# Mutating a minibinder against a bacterial RidA family protein

The target, a bacterial RidA family protein: MPQHITIPPYDSYGVATMVIHQGTIYLGHFGGSCGDDGAILPTIQEQTRQTFRHLAEALRSVDADLASLLKVTVILRDIADFDGMHEAWSEIFPTEPPARTTITSQFVDDFCRIQVDGVACQG

The starting design, a 90-residue minibinder: SVPRKEMRKEFLELIRKEVNKGGTEEDFEEAEDQVDKILKGVVKSSKEYFEELKSKVKSIFAESDDNSEKAVKERVEKAVGAIRKAFSPP

Co-folded model of the target and the binder:
Amino acid sequence: MPQHITIPPYDSYGVATMVIHQGTIYLGHFGGSCGDDGAILPTIQEQTRQTFRHLAEALRSVDADLASLLKVTVILRDIADFDGMHEAWSEIFPTEPPARTTITSQFVDDFCRIQVDGVACQG
Amino acid sequence: SVPRKEMRKEFLELIRKEVNKGGTEEDFEEAEDQVDKILKGVVKSSKEYFEELKSKVKSIFAESDDNSEKAVKERVEKAVGAIRKAFSPP
Repeated sequence: MPQHITIPPYDSYGVATMVIHQGTIYLGHFGGSCGDDGAILPTIQEQTRQTFRHLAEALRSVDADLASLLKVTVILRDIADFDGMHEAWSEIFPTEPPARTTITSQFVDDFCRIQVDGVACQG
Repeated sequence: SVPRKEMRKEFLELIRKEVNKGGTEEDFEEAEDQVDKILKGVVKSSKEYFEELKSKVKSIFAESDDNSEKAVKERVEKAVGAIRKAFSPP
């Protein structure tokens, strides 16, 4: 039976944070538009780091971490942010990065310059 | 649970009371726009989560008795930030 895990604020949006089945973790999207005080982070590098910080926290709740990631889809609001995103990505994954697809799209959210989703493996 | 429409109404009532202390209609309209952006996509929230967030907003508004426009605007912006953080994505 798949295990559905919902961490606030995902329940307010009516979606799971992640679903786990047979050791595979299927992630909803993650963002990181604001700091702890709710102010918008001004650079793509800061938003990228915050996004992966949120993702790391969610993975830790199920005894996984960023090294558990198999595939990541990076979604950018604007292609001009690719180089800045990749700079932060390279600091986060200096070795053995997950597989990655990078695309651009409009978001429902008005604040994010980046969102990611992906697949991870428990142990 | 508390639906988006009810949360919006109650947040804006709290913000309106604070703005009335010394802010401007433009201060209220900016905050309203931000709350609408924050709640975009939100369906509902648990009653406990919503009550805790309202308590935090009221606490921010109680931090100072300074009713200058600058001070009122700053507290409103801080309260909007708290709301944004609480619903900041996913």

The site consists mostly of loops and draws on three main stretches of the target. Pro8 to Gly14 offers proline and tyrosine rings, along with Ser12. His29 to Ile40 is rich in glycine and includes Cys34, Asp36 and Asp37. Val108 to Cys112 places the acidic Asp109 and Asp110 between the hydrophobic Val108 and Phe111. The binder meets this surface mainly with helix 2, the loop after it, helix 4 and its C-terminal tail.

All structures and outcomes here are computed, not measured: each mutation's effect is inferred from how a structure prediction model rates the interface. Every mutant is made from, and compared with, the working design, meaning the best so far.

## R84L and F87R

Together, R84L and F87R in helix 4 are predicted to destabilize the complex greatly. In the starting design, Arg84 lies against the target's Cys34 and Ile40 and hydrogen-bonds to the Gly38 backbone, while the binder's Phe87 rests on target Ser12. The mutant cannot be placed reliably, and neither mutation can be blamed alone.

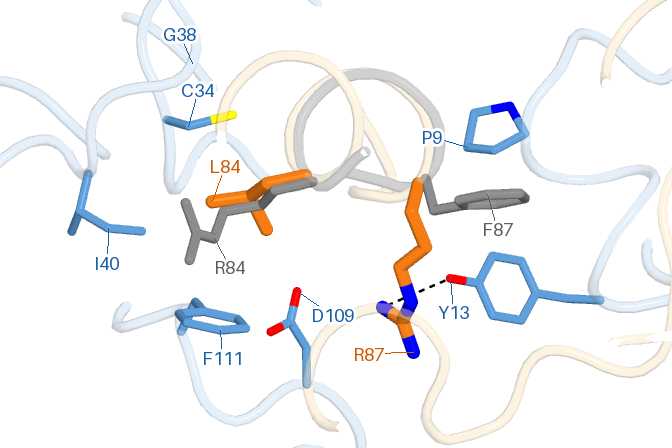
R84L and F87R, with old side chains in gray, new ones in orange, and target residues including Tyr13, Cys34 and Ile40 in blue. Dashes in these pictures mark polar contacts in a single prediction; the text goes by what most predictions agree on, which may be fewer bonds.

## R84N

With R84N alone, the design is predicted to bind far worse. Asparagine keeps the hydrogen bond to target Gly38 but loses the packing against Cys34 and Ile40. This suggests that arginine's length matters, and perhaps also its charge near an acidic loop.

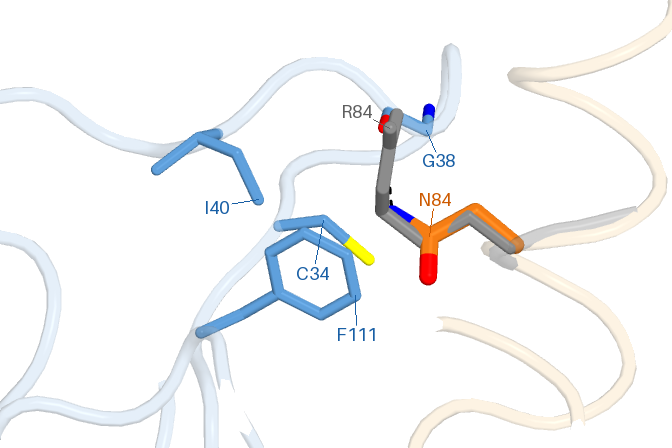
R84N beside target Cys34, Gly38 and Ile40.

## K37N

K37N, in helix 2, is predicted to be harmful. Like lysine, asparagine sits against target Asp110 and Phe111, and it even adds a hydrogen bond to Asp110. The cost may lie a turn away, where the binder's Lys40 loses its salt bridge to target Asp110 and its hydrogen bond to the Val108 backbone.

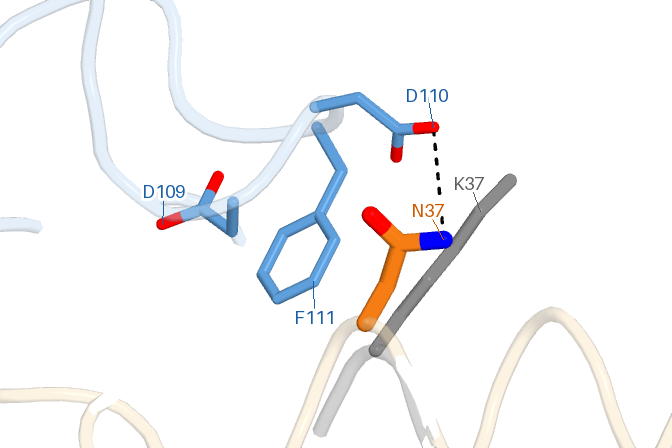
K37N near target Asp109, Asp110 and Phe111.

## G41E

The loop mutant G41E is predicted to bind much more weakly. Glycine only grazes target Ser12 and Tyr13, and the mutant has no dependable binding position. A negative charge may be unwelcome at this acidic site, though no contact shows it.

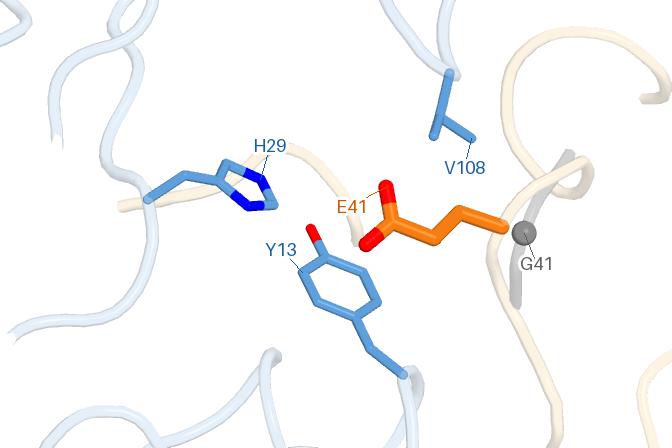
G41E with target Tyr13, His29 and Val108.

## P89S

In the tail, P89S is predicted to be harmless, leaving binding about the same. Proline brushes several target residues, including Gly31 and His54, and serine's contacts are similarly faint, so there is probably little to lose. The working design keeps proline.

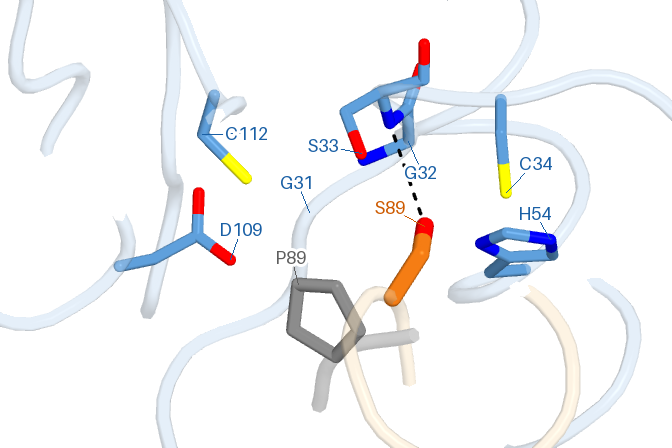
P89S near target Gly31, Gly32 and His54.

## S45K and S88P

Combining S45K in the loop with S88P in the tail is predicted to be very harmful. Both serines make only glancing contact. Lys45 adds a salt bridge to target Asp11 and hydrogen bonds to Pro9 and Ser12, while Pro88 settles against target Pro9 and Tyr10. However, the binder's Lys85 loses its salt bridge to target Asp36, and its Phe87 stops packing against target Ser12. With so much gained, the contacts do not readily explain the result.

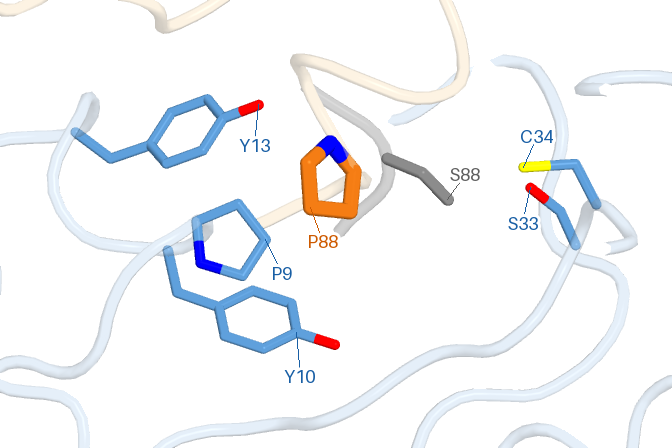
S88P beside target Pro9, Tyr10 and Tyr13.

## K40R and A82M

The mutant carrying K40R in helix 2 and A82M in helix 4 is predicted to bind far worse. Arginine preserves the salt bridge to target Asp110 but gives up both the packing and the hydrogen bond with Val108. Residue 82 hardly reaches target Asp37 in either form. Elsewhere, packing is lost at target Pro8 and Tyr13 and gained at Phe111. Charge alone may be insufficient at position 40, although A82M could share the blame.

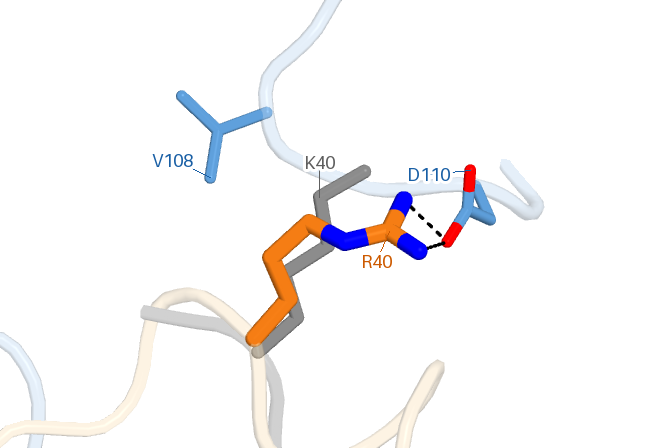
K40R with target Val108 and Asp110.

## I38V and V42F

I38V in helix 2 and V42F in the loop are jointly predicted to destabilize the complex. The smaller Val38 still meets target Phe111, while residue 42 moves from target Tyr13 to Pro9 and Tyr10. New packing appears elsewhere, but the binder's Lys40 lets go of target Val108, and its Val43 loses a backbone hydrogen bond to target Ser12. The bulky ring may be displacing the loop.

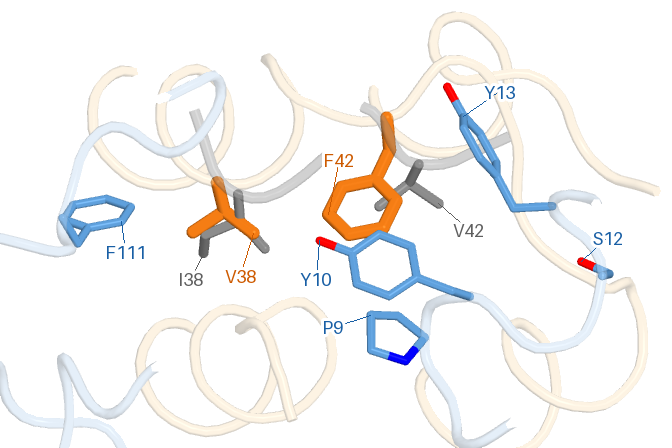
V42F and I38V among target Pro9, Tyr10, Tyr13 and Phe111.

## V43Q and K85N

With V43Q in the loop and K85N in helix 4, the design is predicted to bind more weakly. Gln43 retains the backbone hydrogen bond to target Ser12. Asn85 trades lysine's packing and salt bridge with target Asp36 for a hydrogen bond to that residue's backbone. The lost charge pair is a plausible cause, but it is not tested separately.

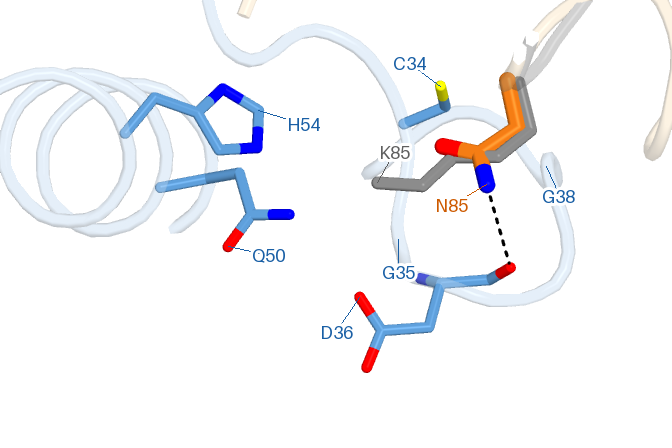
K85N near target Gly35 and Asp36.

## K37P and S45D

K37P and S45D together are predicted to destabilize the complex severely. Lys37 normally leans on target Asp110 and Phe111, and Ser45 skims target Ser12; the mutant yields no trustworthy arrangement. Proline lacks a backbone NH and may disturb helix 2, while aspartate may be repelled by target Asp11.

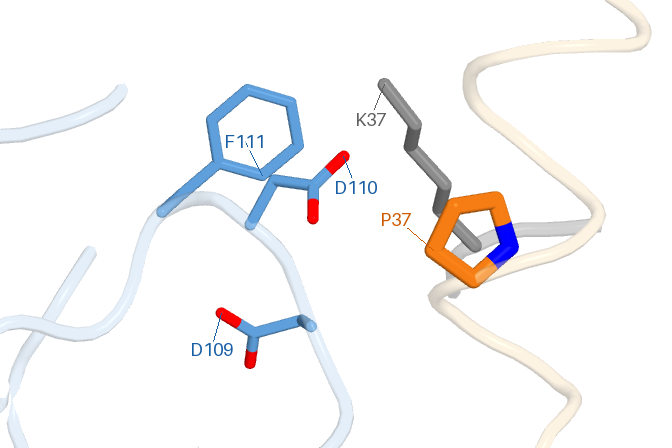
K37P beside target Asp110 and Phe111.

## K40A

On its own, K40A is predicted to be very harmful. Alanine's methyl group can form neither lysine's salt bridge to target Asp110 nor its hydrogen bond to Val108, and the binder's placement becomes uncertain. This single mutation points to Lys40 as an anchor.

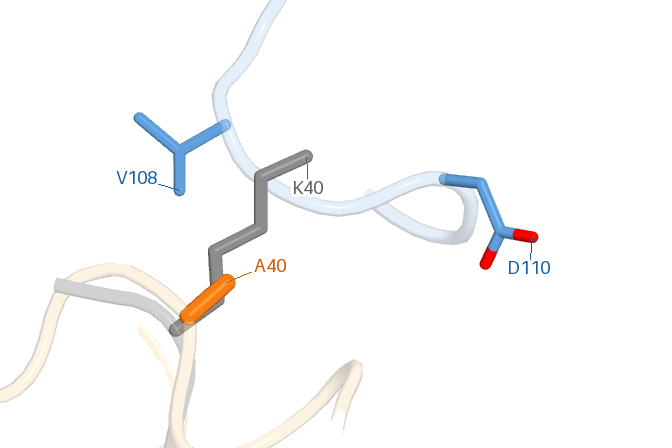
K40A facing target Val108 and Asp110.

## V43N and R84H

The V43N and R84H mutant is predicted to bind much worse. Asn43 keeps the backbone link to target Ser12. His84 holds on to target Cys34 and Gly38 and picks up Phe111, but misses Ile40. R84N also loses that contact, so reach or positive charge may again be lacking, though V43N could contribute.

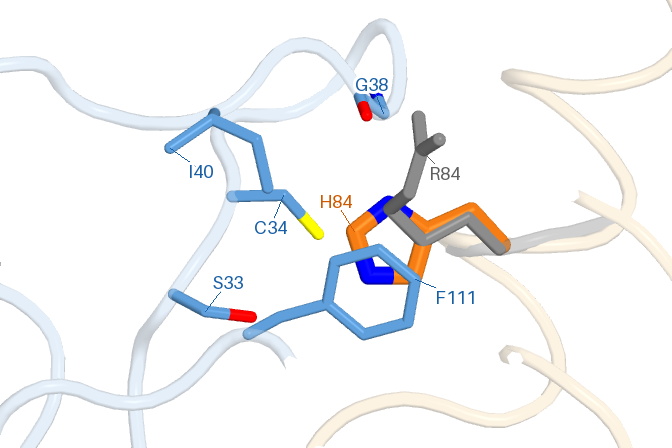
R84H among target Cys34, Gly38, Ile40 and Phe111.

## K70E

K70E, in helix 4, is predicted to leave binding essentially unchanged. Neither side chain makes lasting contact with the target, which probably explains why a charge reversal is tolerated. The mutation is not carried forward.

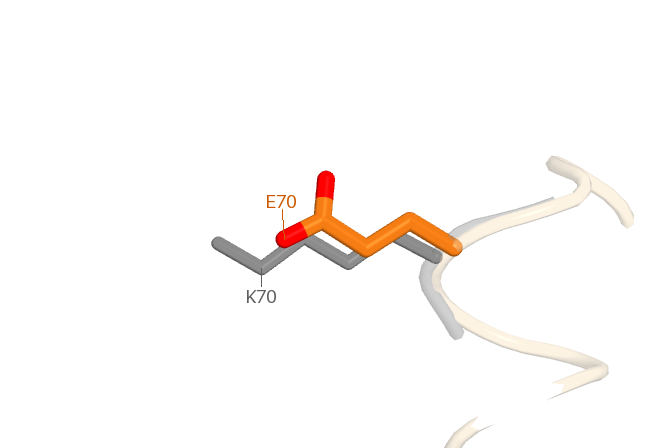
K70E, with no target residue close enough to draw.

## K40F

The K40F mutant is predicted to bind far more weakly. Phenylalanine might in principle pack against target Val108, but it cannot replace lysine's hydrogen bond or its salt bridge to Asp110, and no convincing complex emerges. Hydrophobic bulk appears to be no substitute for the amino group.

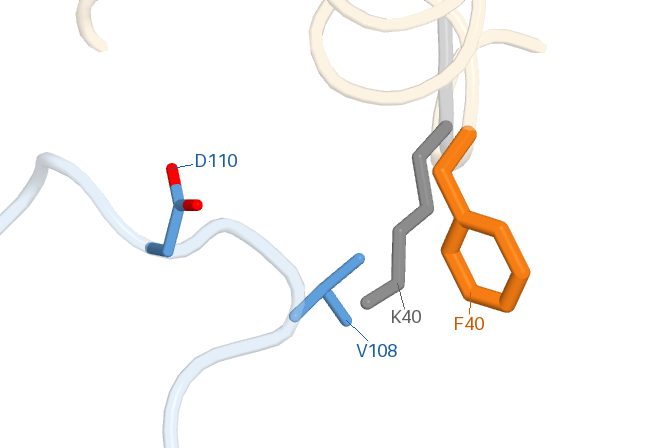
K40F next to target Val108 and Asp110.

## G41P and V43I

With G41P and V43I in the loop, the design is predicted to bind better. Pro41 packs against target Tyr13, which glycine only grazes. Ile43 joins it there and keeps the backbone bond to target Ser12. The binder's Val42 leaves that tyrosine, while its Ser88 gains a backbone hydrogen bond to it; Arg84 and Pro89 gain packing on target Phe111 and Asp109, respectively. A stiffer loop and better nonpolar cover for the tyrosine could both help, but the credit cannot be divided. Both mutations enter the working design.

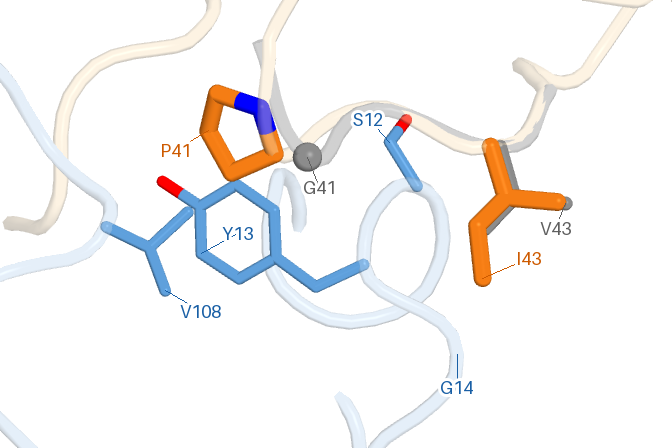
G41P and V43I around target Ser12 and Tyr13.

## K44T and R84W

Adding K44T in the loop and R84W in helix 4 is predicted to destabilize the complex greatly. In the working design, the Lys44 backbone bonds to target Ser12, and Arg84 engages target Cys34, Gly38, Ile40 and Phe111. The mutant's position is too uncertain to read contacts from. A rigid, neutral indole probably replaces arginine poorly, although K44T may matter too.

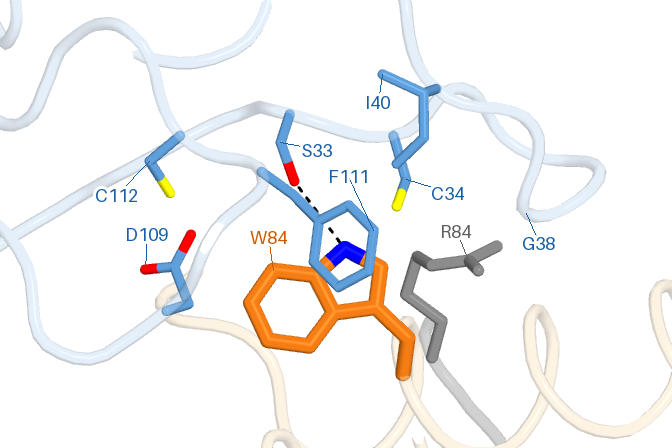
R84W near target Cys34, Ile40 and Phe111.

## P90V

At the C-terminus, P90V is predicted to stabilize the complex. Valine makes the same contacts as proline, packing against target Pro9, Tyr10 and His54 and hydrogen-bonding through its backbone to Tyr10 and Gly31. Nearby, the binder's Pro89 gains packing on target Tyr13 as its Ser88 loses the hydrogen bond to that residue. These small shifts do not clearly explain the gain; a less constrained tail may simply fit better. Val90 joins the working design.

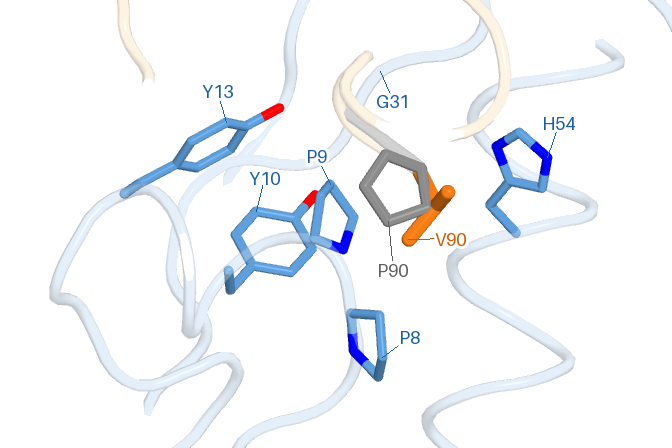
P90V beside target Pro9, Tyr10, Gly31 and His54.

## P41Y and G81H

The mutant with P41Y in the loop and G81H in helix 4 is predicted to bind worse. Tyr41 extends proline's contact with target Tyr13 to Val108 and Asp109, and His81 rests on target Gly38 and Ala39, where glycine makes little contact. Yet the binder's Lys40 loses its hydrogen bond to target Val108, and its Pro89 slips off target Tyr13. The larger side chains may crowd out more useful interactions. Neither is kept.

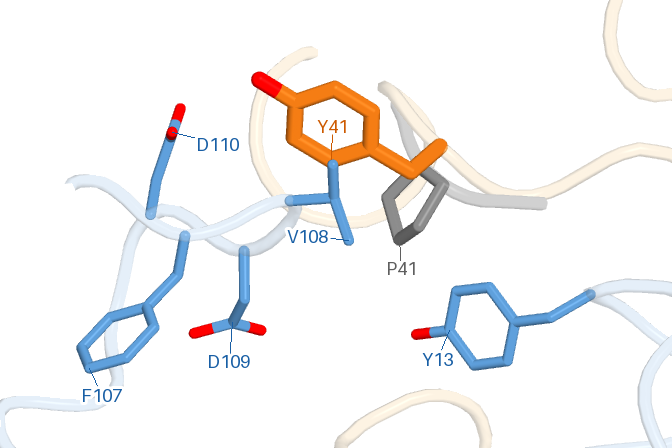
P41Y with target Tyr13, Val108 and Asp109.

## The design with G41P, V43I and P90V

The best design overall carries G41P, V43I and P90V, and is predicted to bind far more tightly than the start, with a confidently modelled interface.

Its sequence: SVPRKEMRKEFLELIRKEVNKGGTEEDFEEAEDQVDKILKPVIKSSKEYFEELKSKVKSIFAESDDNSEKAVKERVEKAVGAIRKAFSPV

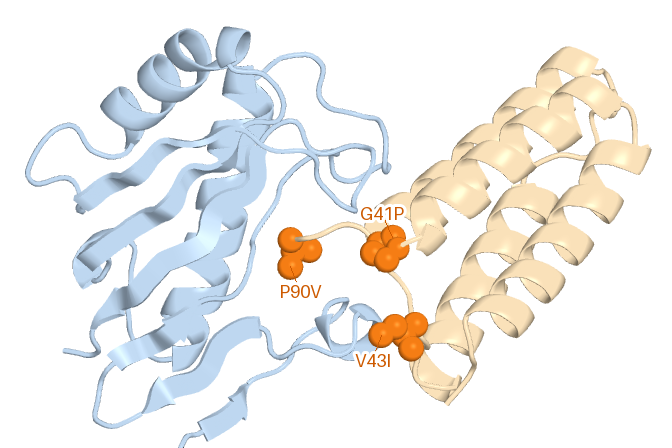
The whole final complex, with the target in pale blue, the binder in pale orange, and the side chains from G41P, V43I and P90V as orange spheres.

## What this target wants from a binder

The predictions favor long, positively charged side chains beside the target's acidic loops. The clearest cases are the binder's Lys40, which links target Asp110 and Val108, and its Arg84, which bonds to target Gly38 and reaches Ile40. Lysine is also favored at position 37, against target Asp110 and Phe111, and less certainly at 85, opposite target Asp36.

Around the target's tyrosines, the predictions favor modestly sized nonpolar residues: the Pro41 and Ile43 pair on target Tyr13, and Val90 against target Pro9, Tyr10 and His54. Backbone hydrogen bonds complete the modelled interface, from binder positions 43 and 44 to target Ser12 and from position 90 to target Gly31.

They disfavor replacing the binder's Lys40 or Arg84, placing glutamate at 41, and adding contacts at the expense of existing polar ones. In particular, every mutant that loses the hydrogen bond from position 40 to target Val108 is predicted to bind worse, whatever it gains elsewhere.